# Mutations in a nanobody directed at a DUF7344 domain protein

The target was the DUF7344 domain-containing protein of Halobacterium jilantaiense.

Target sequence: MKLVVCVLKYRMDDTLFTALADENRRRLLTLLATASDGDPPVRVPEDLLVSTPTSPETAVRLHHVHLPKLAAMGYVEWDPDSGTVRRGPAFEDLLPLLTVIHEHETAAGD

Starting nanobody, numbered sequentially along its chain: DVQLVESGGGLVQPGGSLRLSCAASESVLSKNTVAWYRQGPGEQRELVAVIGRRGATVYADSVKGRFTISRDNAKNMVYLLMSNLRPEDTAVYYCNRGLREPWGQGTQVTVSS

Co-folded model of the target and the binder:
């Protein structure tokens, strides 16, 4: 209920919904959202492995599907050669909904 | 590094009002998502309100209609106007540019007769 009410008041873009629909994309985007000012770019898959071991299949999909998709939408800037990711120019547009989804996911343990 | 500082908390009676302020050490609040959170005694920190860089707002159901988040870009400030306060609104309130670490010290709001 809370999430539905929030979404109805927030202007939804198809690219925004697509970006946030996948659990692994949300994990990556949340890692970018929680980073401090001045932190180095996120390394993928290395920095995602800290909280949960990532399967080889997930790492392949991050590299070949998720990162290209997020980069094309402008949500991330990805350097495949160095394996680094930072916030893209459109990142701030997804952050309100990502923040709400994160709150819902952490509150679900009630 | 950018520092956000919360202020404006205090002791109020039920039904009262307060305005919390979120200030930044640099001129970034006009370009960023800003969110207010609160953490009551023995509770997890919870989202209260969000304002996006384009002005869209989102509120938790528990505060909808009583709280208003706003931004003053000229002053580089974000506010949380709290009206019709209840004892259950007692908490430390934090502002944040979304989910970004580290978190500030917060400002205490206490609603008590």
């Amino acid at each position: 209920m809370k999430l539905v009410v929030c979404v109805l008041k927030y202007r939804m873009d198809d690219t925004l919904f697509t970006a946030l629909a996948d659990e692994n994309r949300r994990r990556l985007l949340t890692l970018l959202a929680t980073a401090s000012d001045g932190d180095p770019p996120v390394r993928v898959p290395e920095d995602l492995l800290v909280s949960t071991p990532t399967s080889p299949e997930t790492a392949v999909r991050l590299h070949h599907v998720h990162l290209p998709k997020l980069a094309a939408m402008g949500y991330v800037e990805w350097d495949p050669d160095s394996g680094t990711v930072r916030r893209g120019p459109a990142f701030e547009d997804l952050l309100p909904l990502l923040t709400v989804i994160h709150e819902h996911e952490t509150a679900a343990g009630d | 590094d950018v520092q956000l500082v919360e202020s404006g908390g205090g002791l109020v009676q039920p039904g009262g009002s307060l305005r919390l302020s979120c200030a930044a050490s640099e001129s970034v609040l006009s370009k960023n998502t800003v969110a207010w959170y609160r953490q009551g005694p023995g509770e997890q920190r919870e989202l209260v309100a969000v304002i996006g860089r384009r002005g869209a707002t989102v509120y938790a159901d528990s505060v909808k209609g009583r709280f208003t988040i706003s931004r003053d870009n000229a002053k580089n400030m974000v506010y949380l106007l709290m009206s019709n306060l209840r004892p259950e609104d007692t908490a430390v309130y934090y502002c944040n540019r979304g989910l970004r670490e580290p978190w500030g010290q917060g400002t205490q709001v206490t609603v008590s007769s």

All structures and effects described here were predicted by computation, and none was measured.

## V58E and E101S

Consider V58E with E101S, which was predicted to hurt binding greatly. In the parent sequence, V58 of CDR2 rested against target V100, while E101 of CDR3 made main-chain hydrogen bonds to target T34 and S36. Neither replacement kept a steady contact, and the nanobody shifted. A charge may have suited the nonpolar site poorly, though either mutation could have been responsible.

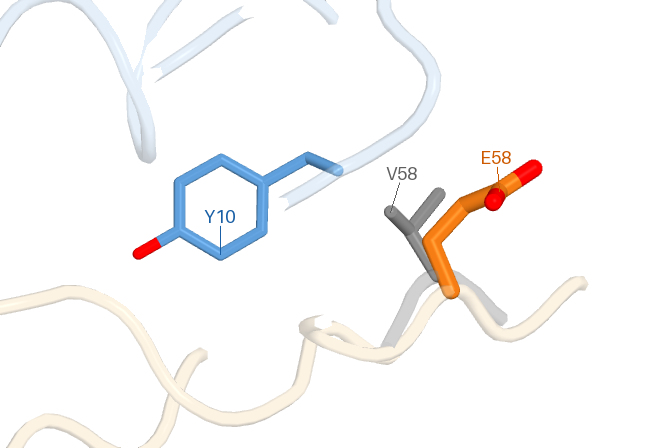
V58E near target Y10, with the old binder laid onto the new pose (old side chain gray, new one orange, target residues blue). Only one of the repeated predictions is pictured each time, with dashes for its possible hydrogen bonds; some don't hold up in repeat predictions, and the text doesn't count them.

## L99Q and E101M

There was reason to expect much weaker binding from L99Q with E101M. The CDR3 leucine had nestled against target A33, T99 and H102, contacts that a polar amide might reproduce poorly. The mutant could not be placed reliably, so the fate of the hydrogen bonds at binder position 101 was unknown.

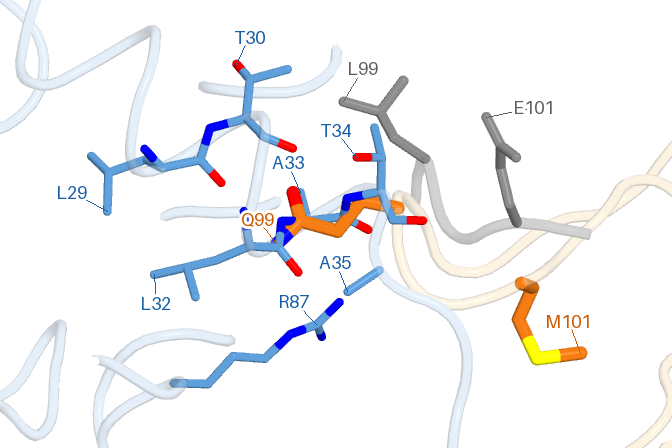
L99Q and E101M laid onto the parent's pose, near target T30, A33, T34 and A35.

## G52K and L99N

Introducing G52K and L99N gave far looser predicted binding, with no dependable bound structure. G52 of CDR2 had only grazed target P96, and there may have been little room for lysine. Asparagine, meanwhile, replaced the CDR3 leucine's hydrocarbon surface with a shorter, polar group.

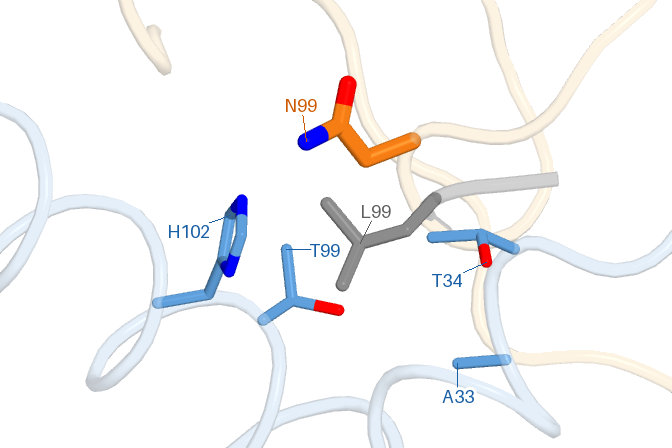
L99N laid onto the parent's pose, beside target A33, T34, T99 and H102.

## L99Y and P102L

The L99Y/P102L mutant was predicted to bind far worse, and its position on the target was uncertain. Tyrosine offered nonpolar surface but perhaps the wrong shape for the leucine's site. Binder P102 had scarcely met target S36, although removing a proline could also have loosened CDR3.

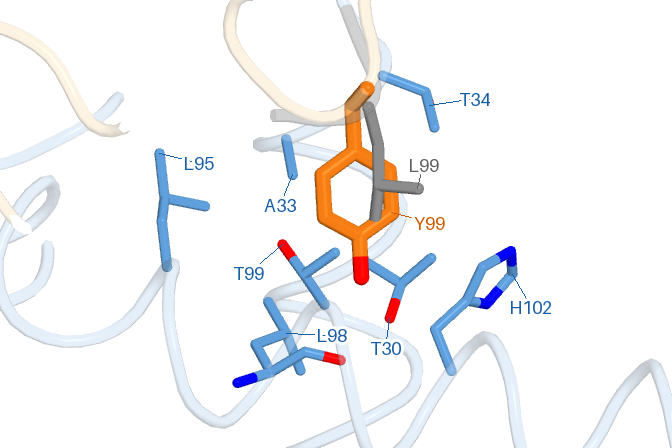
L99Y among target A33, T34, L95, T99 and H102.

## L99E and R100W

Next came L99E with R100W, computed to harm binding severely. Binder R100 had formed a salt bridge with target D37 and a main-chain hydrogen bond with target A33, despite lying near the positive target R87. Tryptophan could not supply that salt bridge, and glutamate put a charge in the leucine's place. No trustworthy complex emerged.

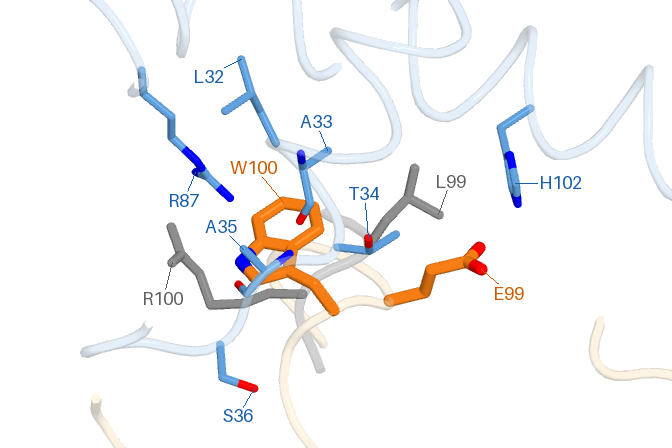
R100W and L99E laid onto the parent's pose, near target A33, T34, R87 and H102.

## T57E and E101Q

T57E with E101Q was expected to strengthen binding. Binder T57 had lacked a steady contact, whereas E57 formed a backbone hydrogen bond with L8 in a target strand. Binder Q101 preserved the bonds to target T34 and S36, and framework D61 gained contact with target V4. Strand pairing may have helped, as may removing a negative charge near the acidic target D37. Both mutations entered the parent sequence.

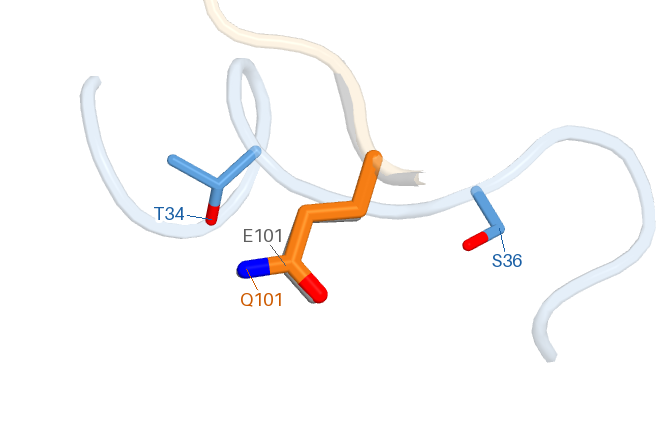
E101Q beside target T34 and S36.

## R53T and Y59F

With R53T and Y59F introduced into CDR2, predicted binding held about steady. Binder R53 had hydrogen-bonded to the backbone of target P89, leaned on E92 and paired with the charge of D93; threonine merely brushed E92. Binder F59, like the tyrosine, made only glancing contact with target V4. The arginine thus appeared dispensable, although a new contact between binder A56 and target P96 may have compensated. The parent sequence was retained.

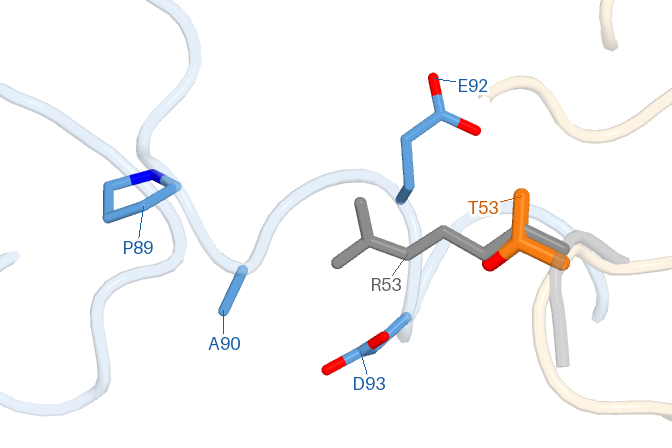
R53T near target P89, A90, E92 and D93.

## G52M and R100W

The G52M/R100W mutant bound far worse in the prediction and adopted a different pose. Binder M52 reached target D93, while W100 lay against target A33 and T34 without the arginine's salt bridge or main-chain bond. Added bulk apparently did not make up for these polar anchors.

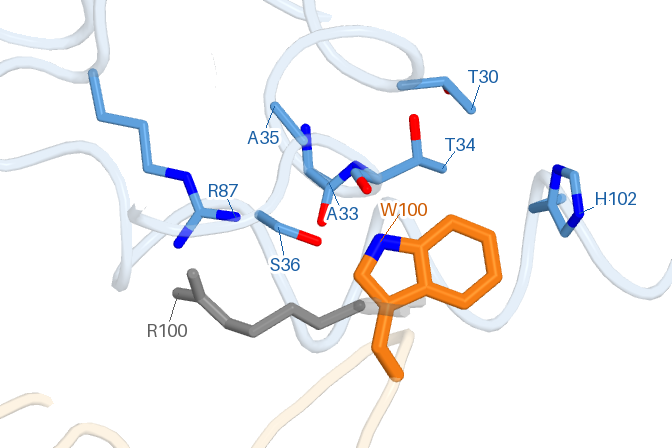
R100W near target A33, T34, S36 and R87.

## R97M and G98N

Turning to R97M with G98N in CDR3, the predicted damage to binding was large. Binder R97 had made its own salt bridge to target D37, which neutral methionine could not provide. Binder G98 had lightly touched target L95 and T99, where a side chain might have crowded the loop. The modelled arrangement was too uncertain to test either explanation.

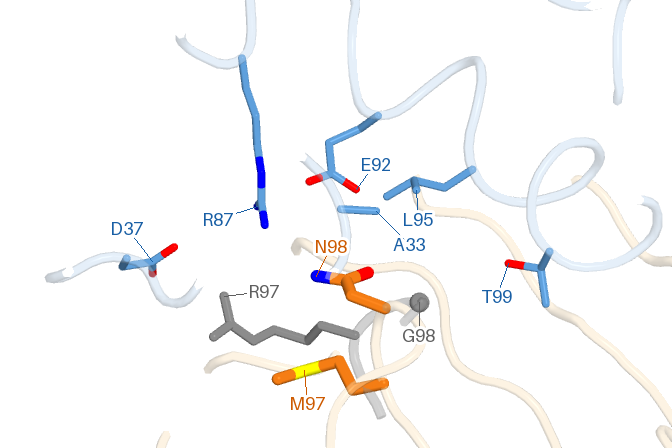
G98N and R97M near target D37, E92, L95 and T99.

## A56V and R100H

There were computed grounds to expect weaker binding from A56V with R100H. In CDR2, valine kept the alanine's contact with target Y10 and added P96. Binder H100 hydrogen-bonded to target A35 and D37 and touched S36, but lost the salt bridge and the bond to target A33. A mostly neutral histidine was probably an incomplete substitute for arginine.

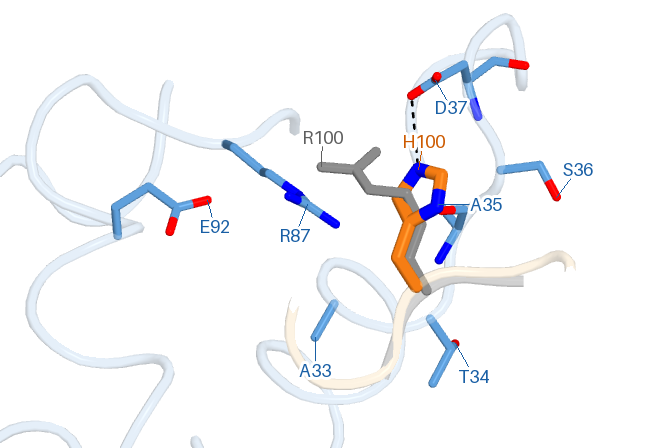
R100H near target A33, A35, S36 and D37.

## R53H and Y59I

Introducing R53H and Y59I tightened predicted binding. Binder H53 stayed against target E92 and exchanged the salt bridge to D93 for a hydrogen bond. Where tyrosine had made only faint contact, binder I59 formed a backbone hydrogen bond with target C6 and pressed against L8. Binder E57 also extended its backbone pairing to target K9.

Isoleucine is β-branched and favors strands, so it may have promoted pairing that phenylalanine had not, though its effect was not separated from the histidine's. Both mutations joined the parent sequence.

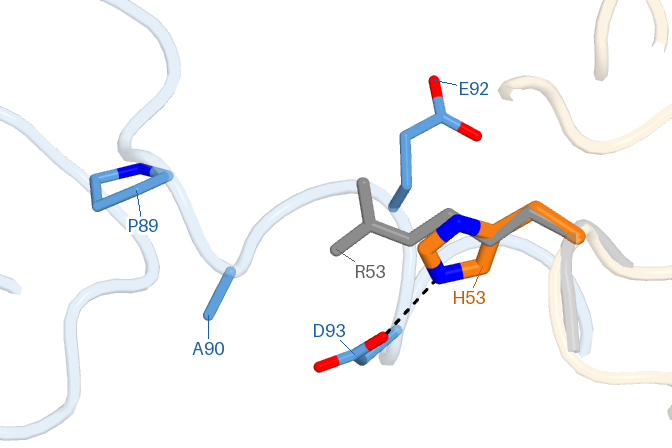
R53H near target P89, A90, E92 and D93.

## V58F and R97L

The V58F/R97L mutant was modelled as binding far worse. Binder F58 kept the valine's contacts with target V5 and V100 and added C6, but L97 had no steady partner in place of target D37. The backbone bond from binder E57 to target L8 also disappeared. Both the lost salt bridge and a disturbed strand were plausible causes.

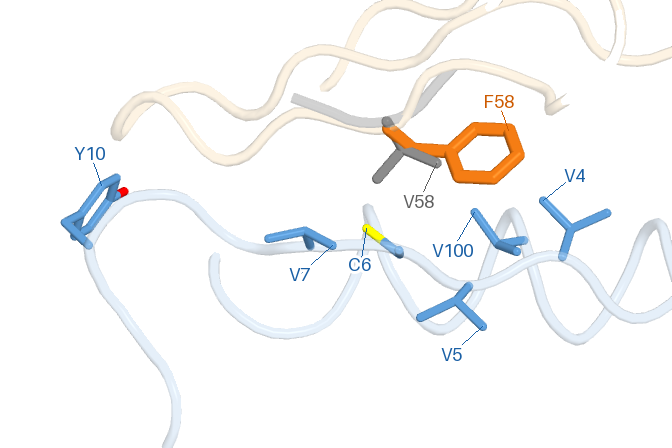
V58F among target V5, C6, Y10 and V100.

## G52M and P102T

Now take G52M with P102T, predicted to impair binding badly and leaving no credible docked structure. The original binder residues had only skimmed target P96 and S36, respectively, so lost contacts explained little. The glycine and proline may instead have maintained the shapes of their loops.

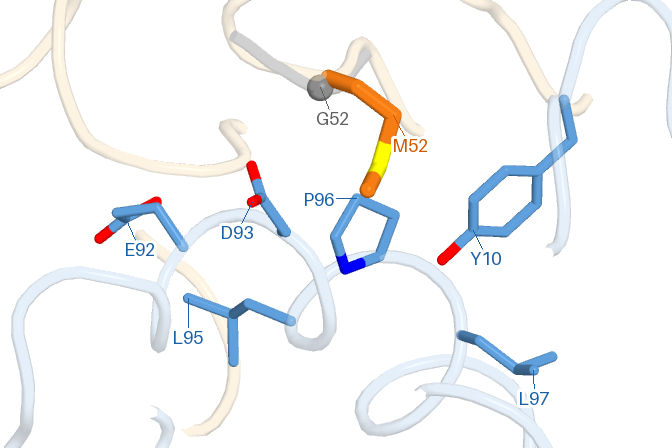
G52M laid onto the parent's pose, near target Y10, D93 and P96.

## N32K and A56Y

Much weaker binding was expected from N32K with A56Y. In CDR1, lysine turned the asparagine's hydrogen bond to target E92 into a salt bridge. Binder Y56 reached target L8 and M12 and kept P96, but left Y10. Hydrogen bonds from binder H53 to target D93 and from binder E57 to target L8 were lost, suggesting that the larger residues had displaced their neighbors.

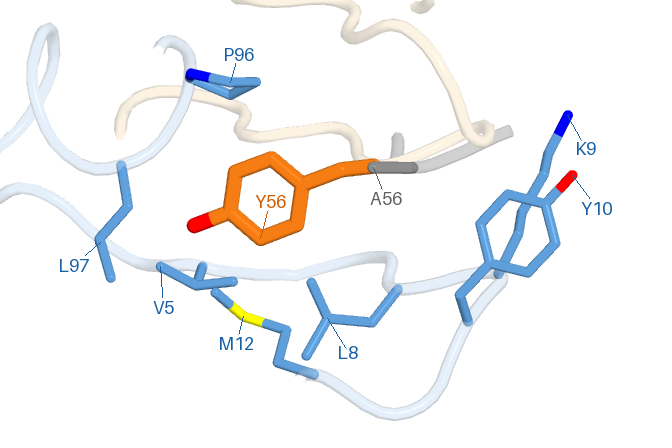
A56Y among target L8, Y10, M12 and P96.

## T33S and R97E

When T33S and R97E were introduced, predicted binding became far looser. In CDR1, serine still touched target L95 and P96 but lacked the threonine's hydrogen bonds to target E92. Binder E97 lost the salt bridge to target D37, which it would probably have repelled. Binder N32 and H53 also lost their hydrogen bonds to target E92 and D93.

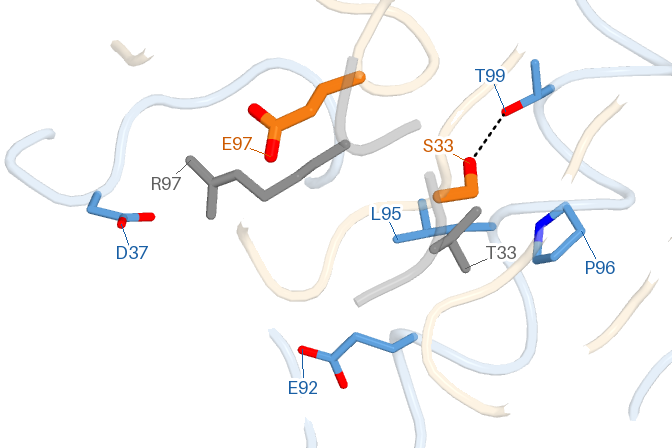
T33S and R97E near target D37, E92, L95 and P96.

## R54K and R97L

The R54K/R97L mutant was predicted to bind far worse and had no well-defined placement. R54 of CDR2 had formed a salt bridge with target D93, and lysine at least conserved its charge. Leucine again removed the charge facing target D37, making it the likelier, though unproven, cause.

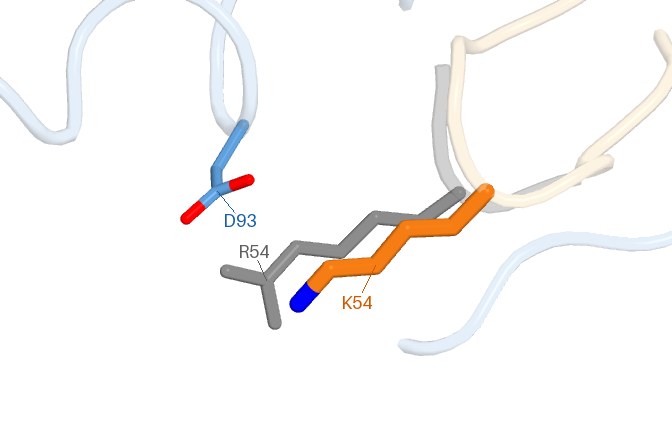
R54K laid onto the parent's pose, beside target D93.

## The resulting design

The best design carried R53H, T57E, Y59I and E101Q. It was predicted to bind far better than the starting nanobody, with a confidently modelled interface.

Final sequence: DVQLVESGGGLVQPGGSLRLSCAASESVLSKNTVAWYRQGPGEQRELVAVIGHRGAEVIADSVKGRFTISRDNAKNMVYLLMSNLRPEDTAVYYCNRGLRQPWGQGTQVTVSS

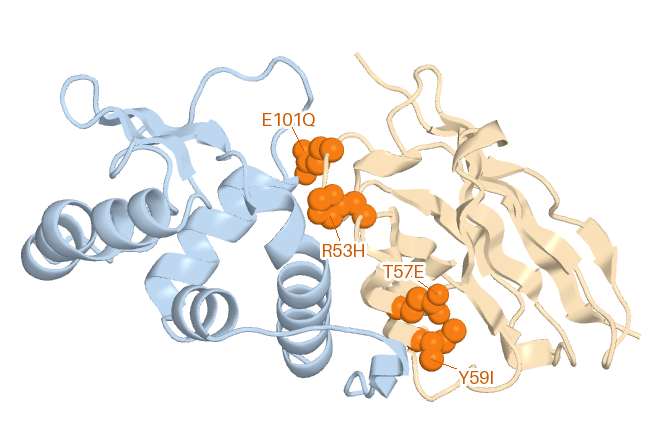
The whole final complex, with the target pale blue, the binder pale orange and the mutated side chains as orange spheres.

## What the target asks of a binder

The predictions favored a binder whose backbone paired with the target's N-terminal strand, through E57 to target L8 and K9, I59 to target C6 and D61 to target V4. Compact nonpolar side chains at binder positions 56, 58 and 59 accompanied this pairing.

They also favored arginines at binder positions 97 and 100, facing target D37, and leucine at binder position 99, against target A33, T99 and H102. Binder Q101 held target T34 and S36 through its main chain. Target E92 and D93 were met by hydrogen-bond donors at binder N32, T33 and H53 and by the positive R54, although binder position 53 did not appear to need a charge.

The changes to avoid were replacing binder R97, L99 or R100, adding a long side chain at G52, and placing bulky rings at binder positions 56 or 58. Every mutant with such a change was predicted to bind worse, even when it gained contacts. Because mutations always came in pairs, these preferences remained inferences about the individual positions.